Scientist: A protein surface mixes greasy side chains with polar groups that water already satisfies, and a binder has to suit both. Here a nanobody faces a D-Ala-D-Ala carboxypeptidase family metallohydrolase from Flavobacteriaceae.

The target is: MALLMGGAFLAYKFSKSSVKSKPYKRNGIAVDLSVFDSPDMPGSGNCMERRLIAMLHNLSLKTGYPIFSWINSGARSEAHNRKLGGLRNSSHKIPTCKAVDIRASSKSIRNNLAMAARDVGFKRIGVGNTFVHLDVDEGKSQYVAWGYLVGLLRRLILLCSCYSLPKASMK

The starting nanobody is: EVQLVESGGGLVQAGESLRLSCAASGSTSDINFWGWYRQPPGKQREGVAAITSNGVTAYAESVKGRFAISKANAKNTVYLQMNSLRPEDTAVYYCKVYKQWSSYWGQGTQVTVSS

Colleague: All structures and binding effects here are computed, and none is experimentally tested. Numbering runs sequentially along each chain, not by an antibody scheme. The starting nanobody, our incumbent until something beats it, has no reliable placement on the target.

Scientist: Is the Val56His+Trp101Val+Ser102Thr variant worth pursuing for binding?

Colleague: Yes, it is predicted to bind better and becomes the incumbent. His56 in CDR2 rests against target Met41. In CDR3, Val101 grazes target Arg26, Ile29 and Arg50, and Thr102 grazes that same arginine. Shedding the bulky tryptophan may help the loop fit, but no mutation is isolated.

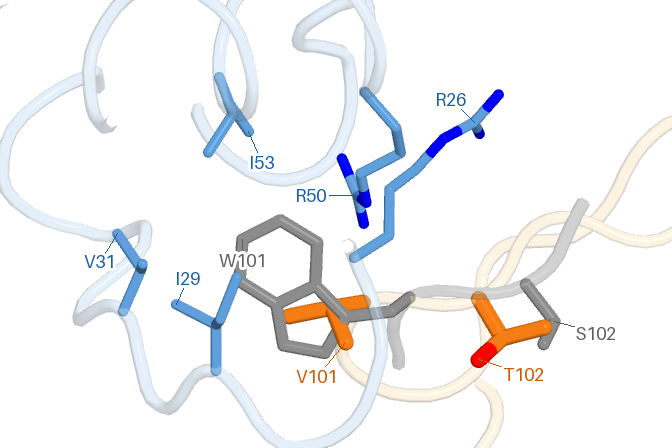
Trp101Val+Ser102Thr near target Arg26, Ile29 and Arg50, with old side chains gray, new ones orange and target residues blue. In every panel, a dashed line is a polar contact in that particular model; only those that persist from model to model count as bonds in the text.

Scientist: Does Asn32Phe+Thr52His cost us anything in binding?

Colleague: Yes, much predicted binding is lost. Asn32 in CDR1 hydrogen-bonds to target Asn46, and Thr52 in CDR2 lies against target Gly43. A phenyl ring cannot make that bond, and histidine may crowd the glycine. The variant has no dependable pose.

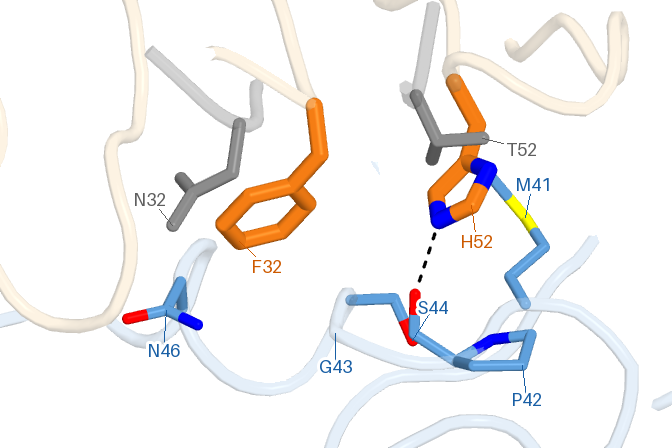
Asn32Phe+Thr52His beside target Gly43 and Asn46.

Scientist: Is Asn54Ser+Ala58Ser bad news for binding?

Colleague: Yes, modelled binding is worse, and the placement becomes uncertain. In the incumbent's CDR2, Asn54 only brushes target Pro42, while Ala58 sits against target Ile94. A hydroxyl may suit that hydrophobic neighbour poorly, though either mutation could be responsible.

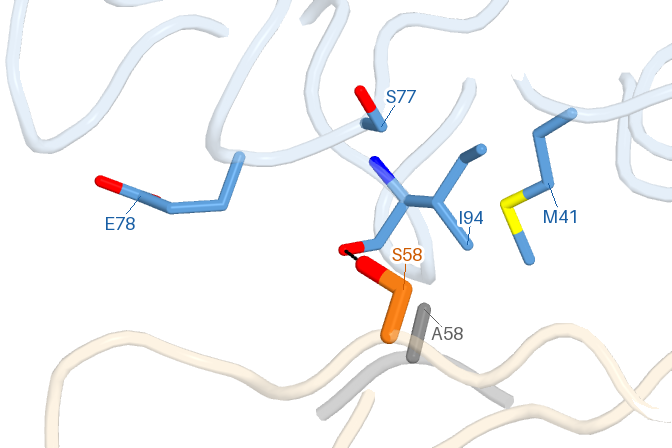
Ala58Ser with target Met41, Glu78 and Ile94.

Scientist: Characterise the effect of Ser29Ala+Ala58Ser on binding.

Colleague: Strongly unfavourable in the prediction, with no settled pose. Ser29 in CDR1 has no consistent target contact, so suspicion again falls on serine beside target Ile94. The contacts don't explain why this pair fares worse than the previous one.

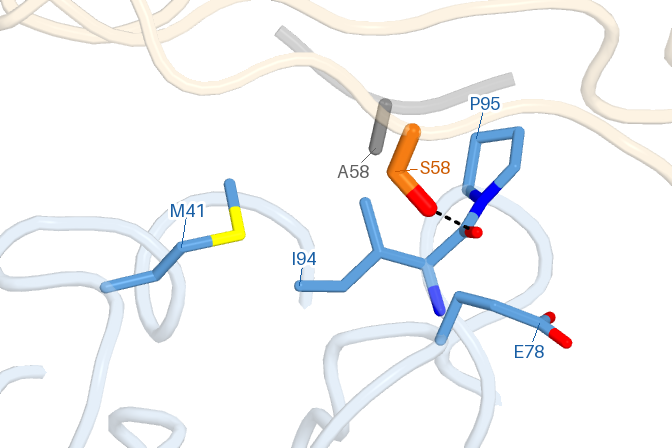
Ala58Ser with target Met41, Ile94 and Pro95.

Scientist: Is Phe33Trp+Thr52Ile worth pursuing?

Colleague: No, it is expected to bind far worse. Phe33 in CDR1 lies against target Asn46 and Cys47, and Thr52 against target Gly43. Both replacements are larger and may overfill this stretch, but there is no trustworthy pose to confirm that.

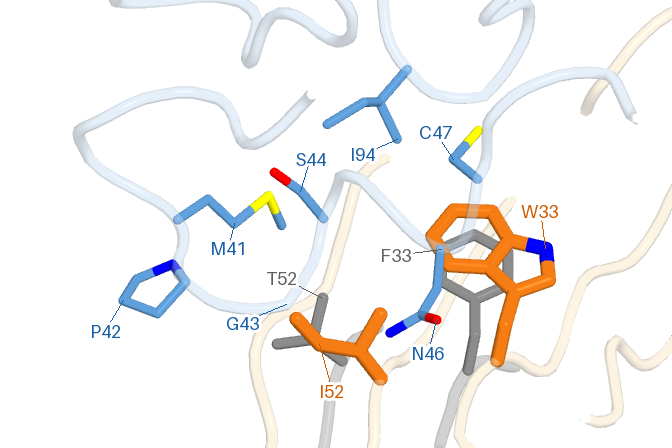
Phe33Trp+Thr52Ile near target Gly43, Asn46 and Cys47.

Scientist: Does Phe33Leu+Thr52Ser cost us any binding?

Colleague: Yes, computed binding falls, and the nanobody loses its clear placement. Leucine gives up the flat ring against target Asn46 and Cys47, and serine drops a methyl near target Gly43. Since larger and smaller pairs both lose, shape may matter more than bulk.

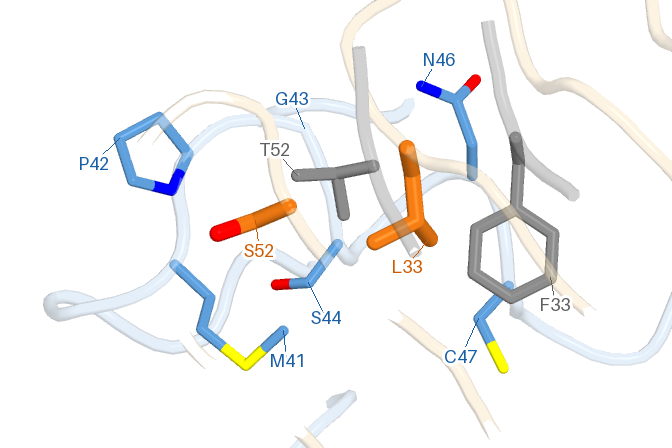
Phe33Leu+Thr52Ser near target Gly43, Asn46 and Cys47.

Scientist: Is Ala58Gly+Tyr98Phe bad news for binding?

Colleague: Yes, very bad news by prediction, leaving no credible pose. Glycine removes the methyl that meets target Ile94. Tyr98 in CDR3 leans on target Asn46, Cys47 and Arg50, and phenylalanine keeps its ring without the hydroxyl. Which small deletion matters is unresolved.

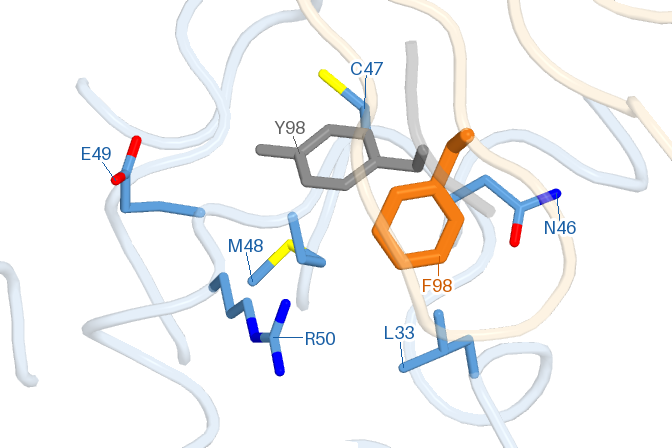
Tyr98Phe beside target Asn46, Cys47 and Arg50.

Scientist: Characterise the effect of His56Phe+Tyr98Gly.

Colleague: Favourable: predicted binding improves, and this becomes the incumbent. Phe56 keeps the contact with target Met41 and adds Pro42, both natural partners for a nonpolar ring. Gly98 gives up the tyrosine's packing and only skims target Asn46 and Arg50. Meanwhile, binder Tyr37 and Lys96 gain hydrogen bonds to the backbones of target Pro95 and Cys47 respectively, although the lysine also nears the target's like-charged Arg50. Removing the tyrosine may allow a closer approach, but the mutations cannot be credited separately.

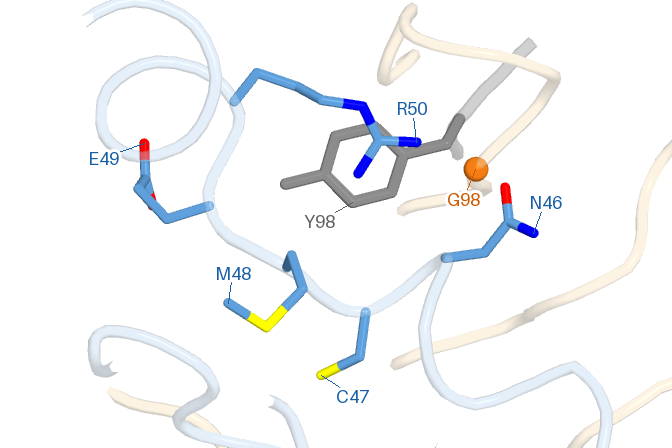
Tyr98Gly beside target Asn46, Cys47 and Arg50.

Scientist: Is the Phe33Trp+Val101Asn variant worth pursuing?

Colleague: No, it is predicted to bind worse. Trp33 keeps target Asn46 and Cys47 and adds Ser44 and Ile94. Asn101 still meets target Val31 and now bonds to its backbone, but loses valine's packing against target Ile29 and its backbone bond to target Arg50. Binder Lys96 gains a bond to the backbone of target Asn46, while bonds from binder Tyr37 to target Pro95 and binder Gln100 to target Arg50 disappear. A wider local contact can come with losses elsewhere.

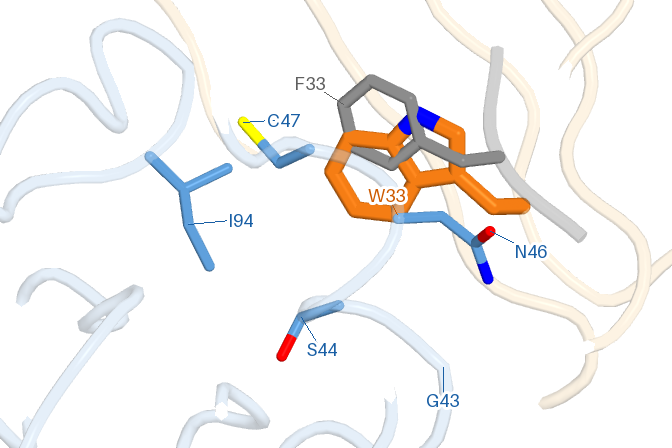
Phe33Trp among target Ser44, Asn46, Cys47 and Ile94.

Scientist: Does Phe33Val+Ala58Phe cost us anything?

Colleague: Yes, a great deal of modelled binding, along with a definite pose. Valine probably cannot cover target Asn46 and Cys47 as the ring does, while phenylalanine may be too large for alanine's place against target Ile94.

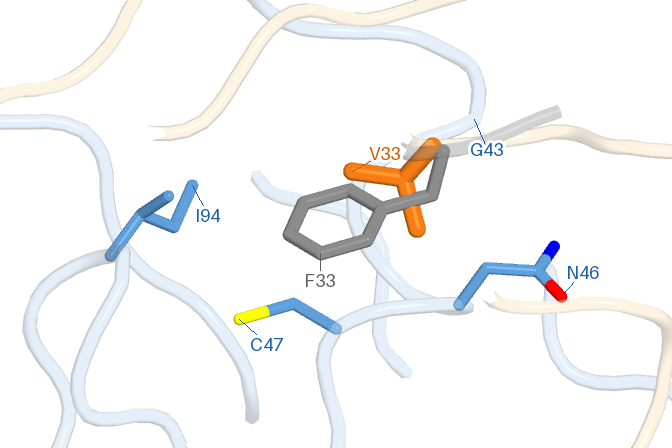
Phe33Val laid onto the incumbent's pose, near target Asn46 and Cys47.

Scientist: Is Ala50Tyr+Gln100Asn bad news for binding?

Colleague: Yes, expected binding is far worse, and the placement is unreliable. Ala50 in CDR2 lightly touches target Ile94 and Pro95, which need not mean there is room for tyrosine. Gln100 in CDR3 bonds to target Arg50 through its backbone, which asparagine retains, so that contact offers no direct explanation.

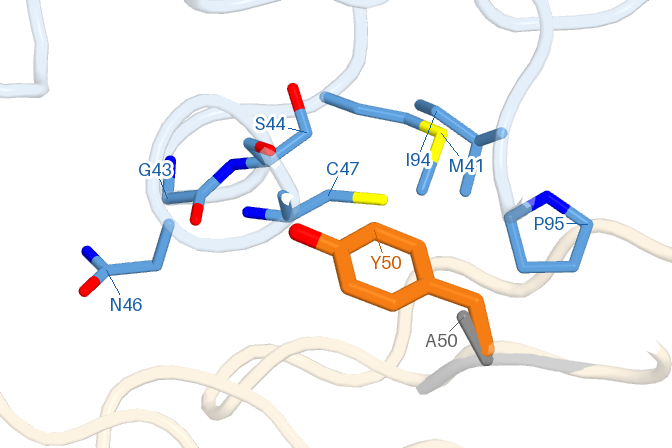
Ala50Tyr laid onto the incumbent's pose, near target Ile94 and Pro95.

Scientist: Characterise the effect of Gly98Asp+Ser103Gly.

Colleague: Very unfavourable: computed binding suffers badly, and no pose is convincing. Both CDR3 positions graze target Arg50 in the incumbent, so a negative charge might seem attractive. However, aspartate may not fit where glycine does, and a new glycine at 103 may loosen the loop.

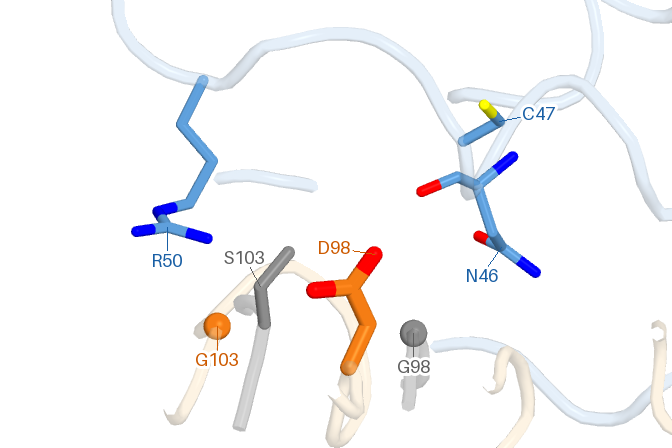
Gly98Asp+Ser103Gly with target Asn46, Cys47 and Arg50.

Scientist: Is Phe33Ile+Ala58Asn+Gly98Arg worth pursuing?

Colleague: No, it is predicted to bind far worse and cannot be placed with confidence. It removes the ring from target Asn46 and Cys47, puts an amide by target Ile94, and brings positive charge toward target Arg50. Any of these could hurt.

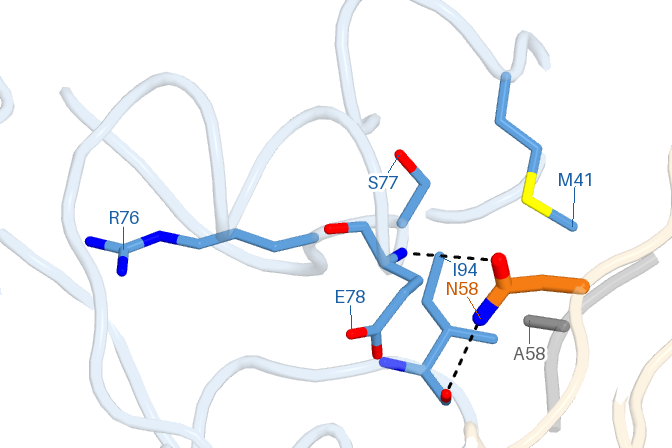
Ala58Asn with target Met41, Glu78 and Ile94.

Scientist: Does Phe33Thr+Gly98Ser cost us binding?

Colleague: Yes, the predicted loss is large, with no clear pose. Threonine offers target Asn46 and Cys47 less surface than phenylalanine does, and serine may restrict a backbone shape that glycine permits near target Arg50.

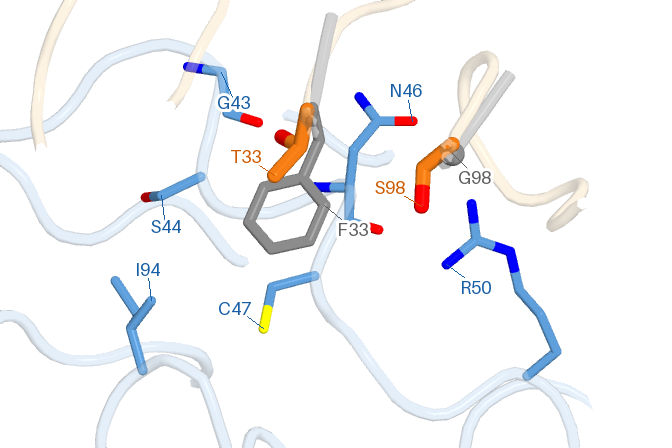
Phe33Thr+Gly98Ser laid onto the incumbent's pose, near target Asn46, Cys47 and Arg50.

Scientist: Is Phe33Ala+Thr57Asn bad news?

Colleague: Yes, modelled binding drops sharply, and the pose becomes doubtful. Thr57 in CDR2 only brushes target Met41, so stripping the ring away from target Asn46 and Cys47 is the likelier cause, though unproven.

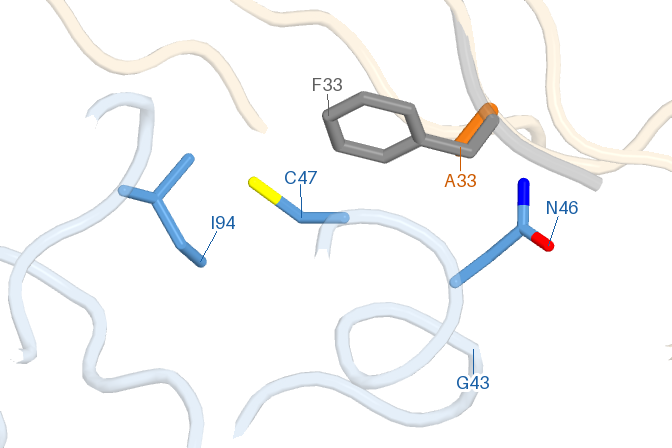
Phe33Ala near target Gly43, Asn46 and Cys47.

Scientist: Characterise the effect of Lys99Asp+Tyr104Trp.

Colleague: Strongly favourable: predicted binding improves greatly, giving a new incumbent. In CDR3, Lys99 only skims target Asn46 and Arg50, whereas Asp99 bonds to that asparagine through its own backbone. Tyr104 has no lasting contact, whereas Trp104 lies against target Lys20. Reversing the charge may ease repulsion near the arginine, and an indole suits lysine's long side chain, but their shares are unknown.

The pose also shifts. Binder Val2 and Leu4 reach target Ser18, and binder Asn32 meets target Gly43. In exchange, binder Phe56 leaves target Pro42, and binder Tyr37 and Lys96 lose their bonds to target Pro95 and Cys47.

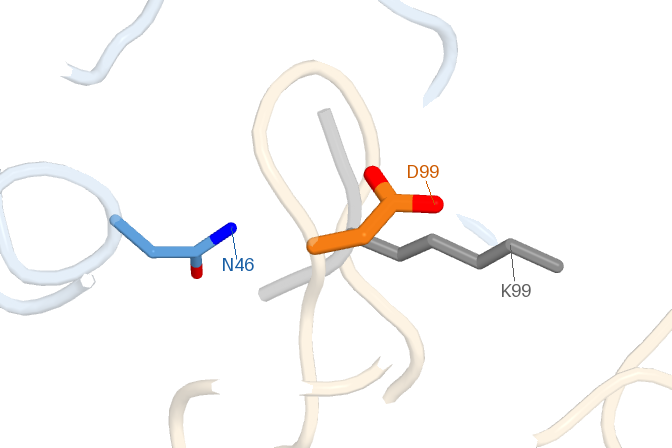
Lys99Asp beside target Asn46, with the old binder laid onto the new pose.

Scientist: Which design comes out best overall?

Colleague: That one, carrying Val56Phe+Tyr98Gly+Lys99Asp+Trp101Val+Ser102Thr+Tyr104Trp. It has a confidently modelled interface and is predicted to bind far better than the start.

Its sequence is: EVQLVESGGGLVQAGESLRLSCAASGSTSDINFWGWYRQPPGKQREGVAAITSNGFTAYAESVKGRFAISKANAKNTVYLQMNSLRPEDTAVYYCKVGDQVTSWWGQGTQVTVSS

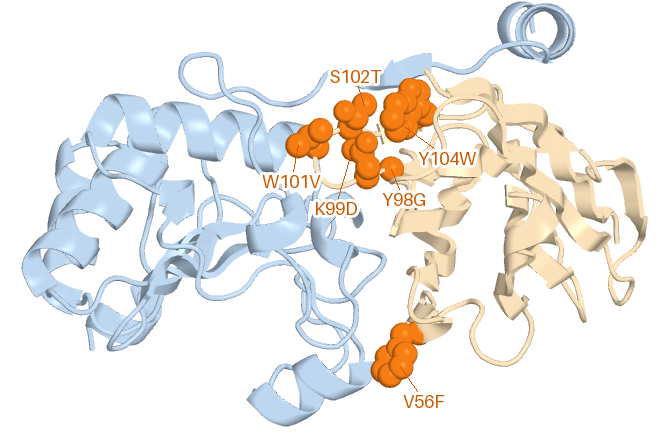
The final complex, with the target pale blue, the binder pale orange and side chains that differ from the start as orange spheres.

Scientist: What does this target want from a binder?

Colleague: The predictions favour close packing along the target's stretch from Asp40 to Cys47. On the binder, that means phenyl rings at 33 and 56, a compact threonine at 52, and a small nonpolar alanine at 58 against target Met41 and Ile94.

They also favour a CDR3 with glycine at 98 that surrounds target Asn46 with hydrogen bonds, from binder Lys96, Ser103 and the backbones of Asp99 and Thr102. Binder Gln100 bonds to target Asp32, and binder Val101 meets target Ala30. Target Lys20 takes a broad aromatic at 104 and a salt bridge from binder Glu1, while binder Ser103 and Trp105 pair backbones with target Ser21 and Val19. Framework Glu61 and Lys64 add salt bridges to target Lys93 and Glu78, though each also sits near a like charge.

The predictions argue against replacing binder Phe33, Thr52 or Ala58, adding bulk at 32 or 50, or exchanging Gly98 for a charged or polar residue. Each of those changes comes with other mutations, so these cautions remain inferences.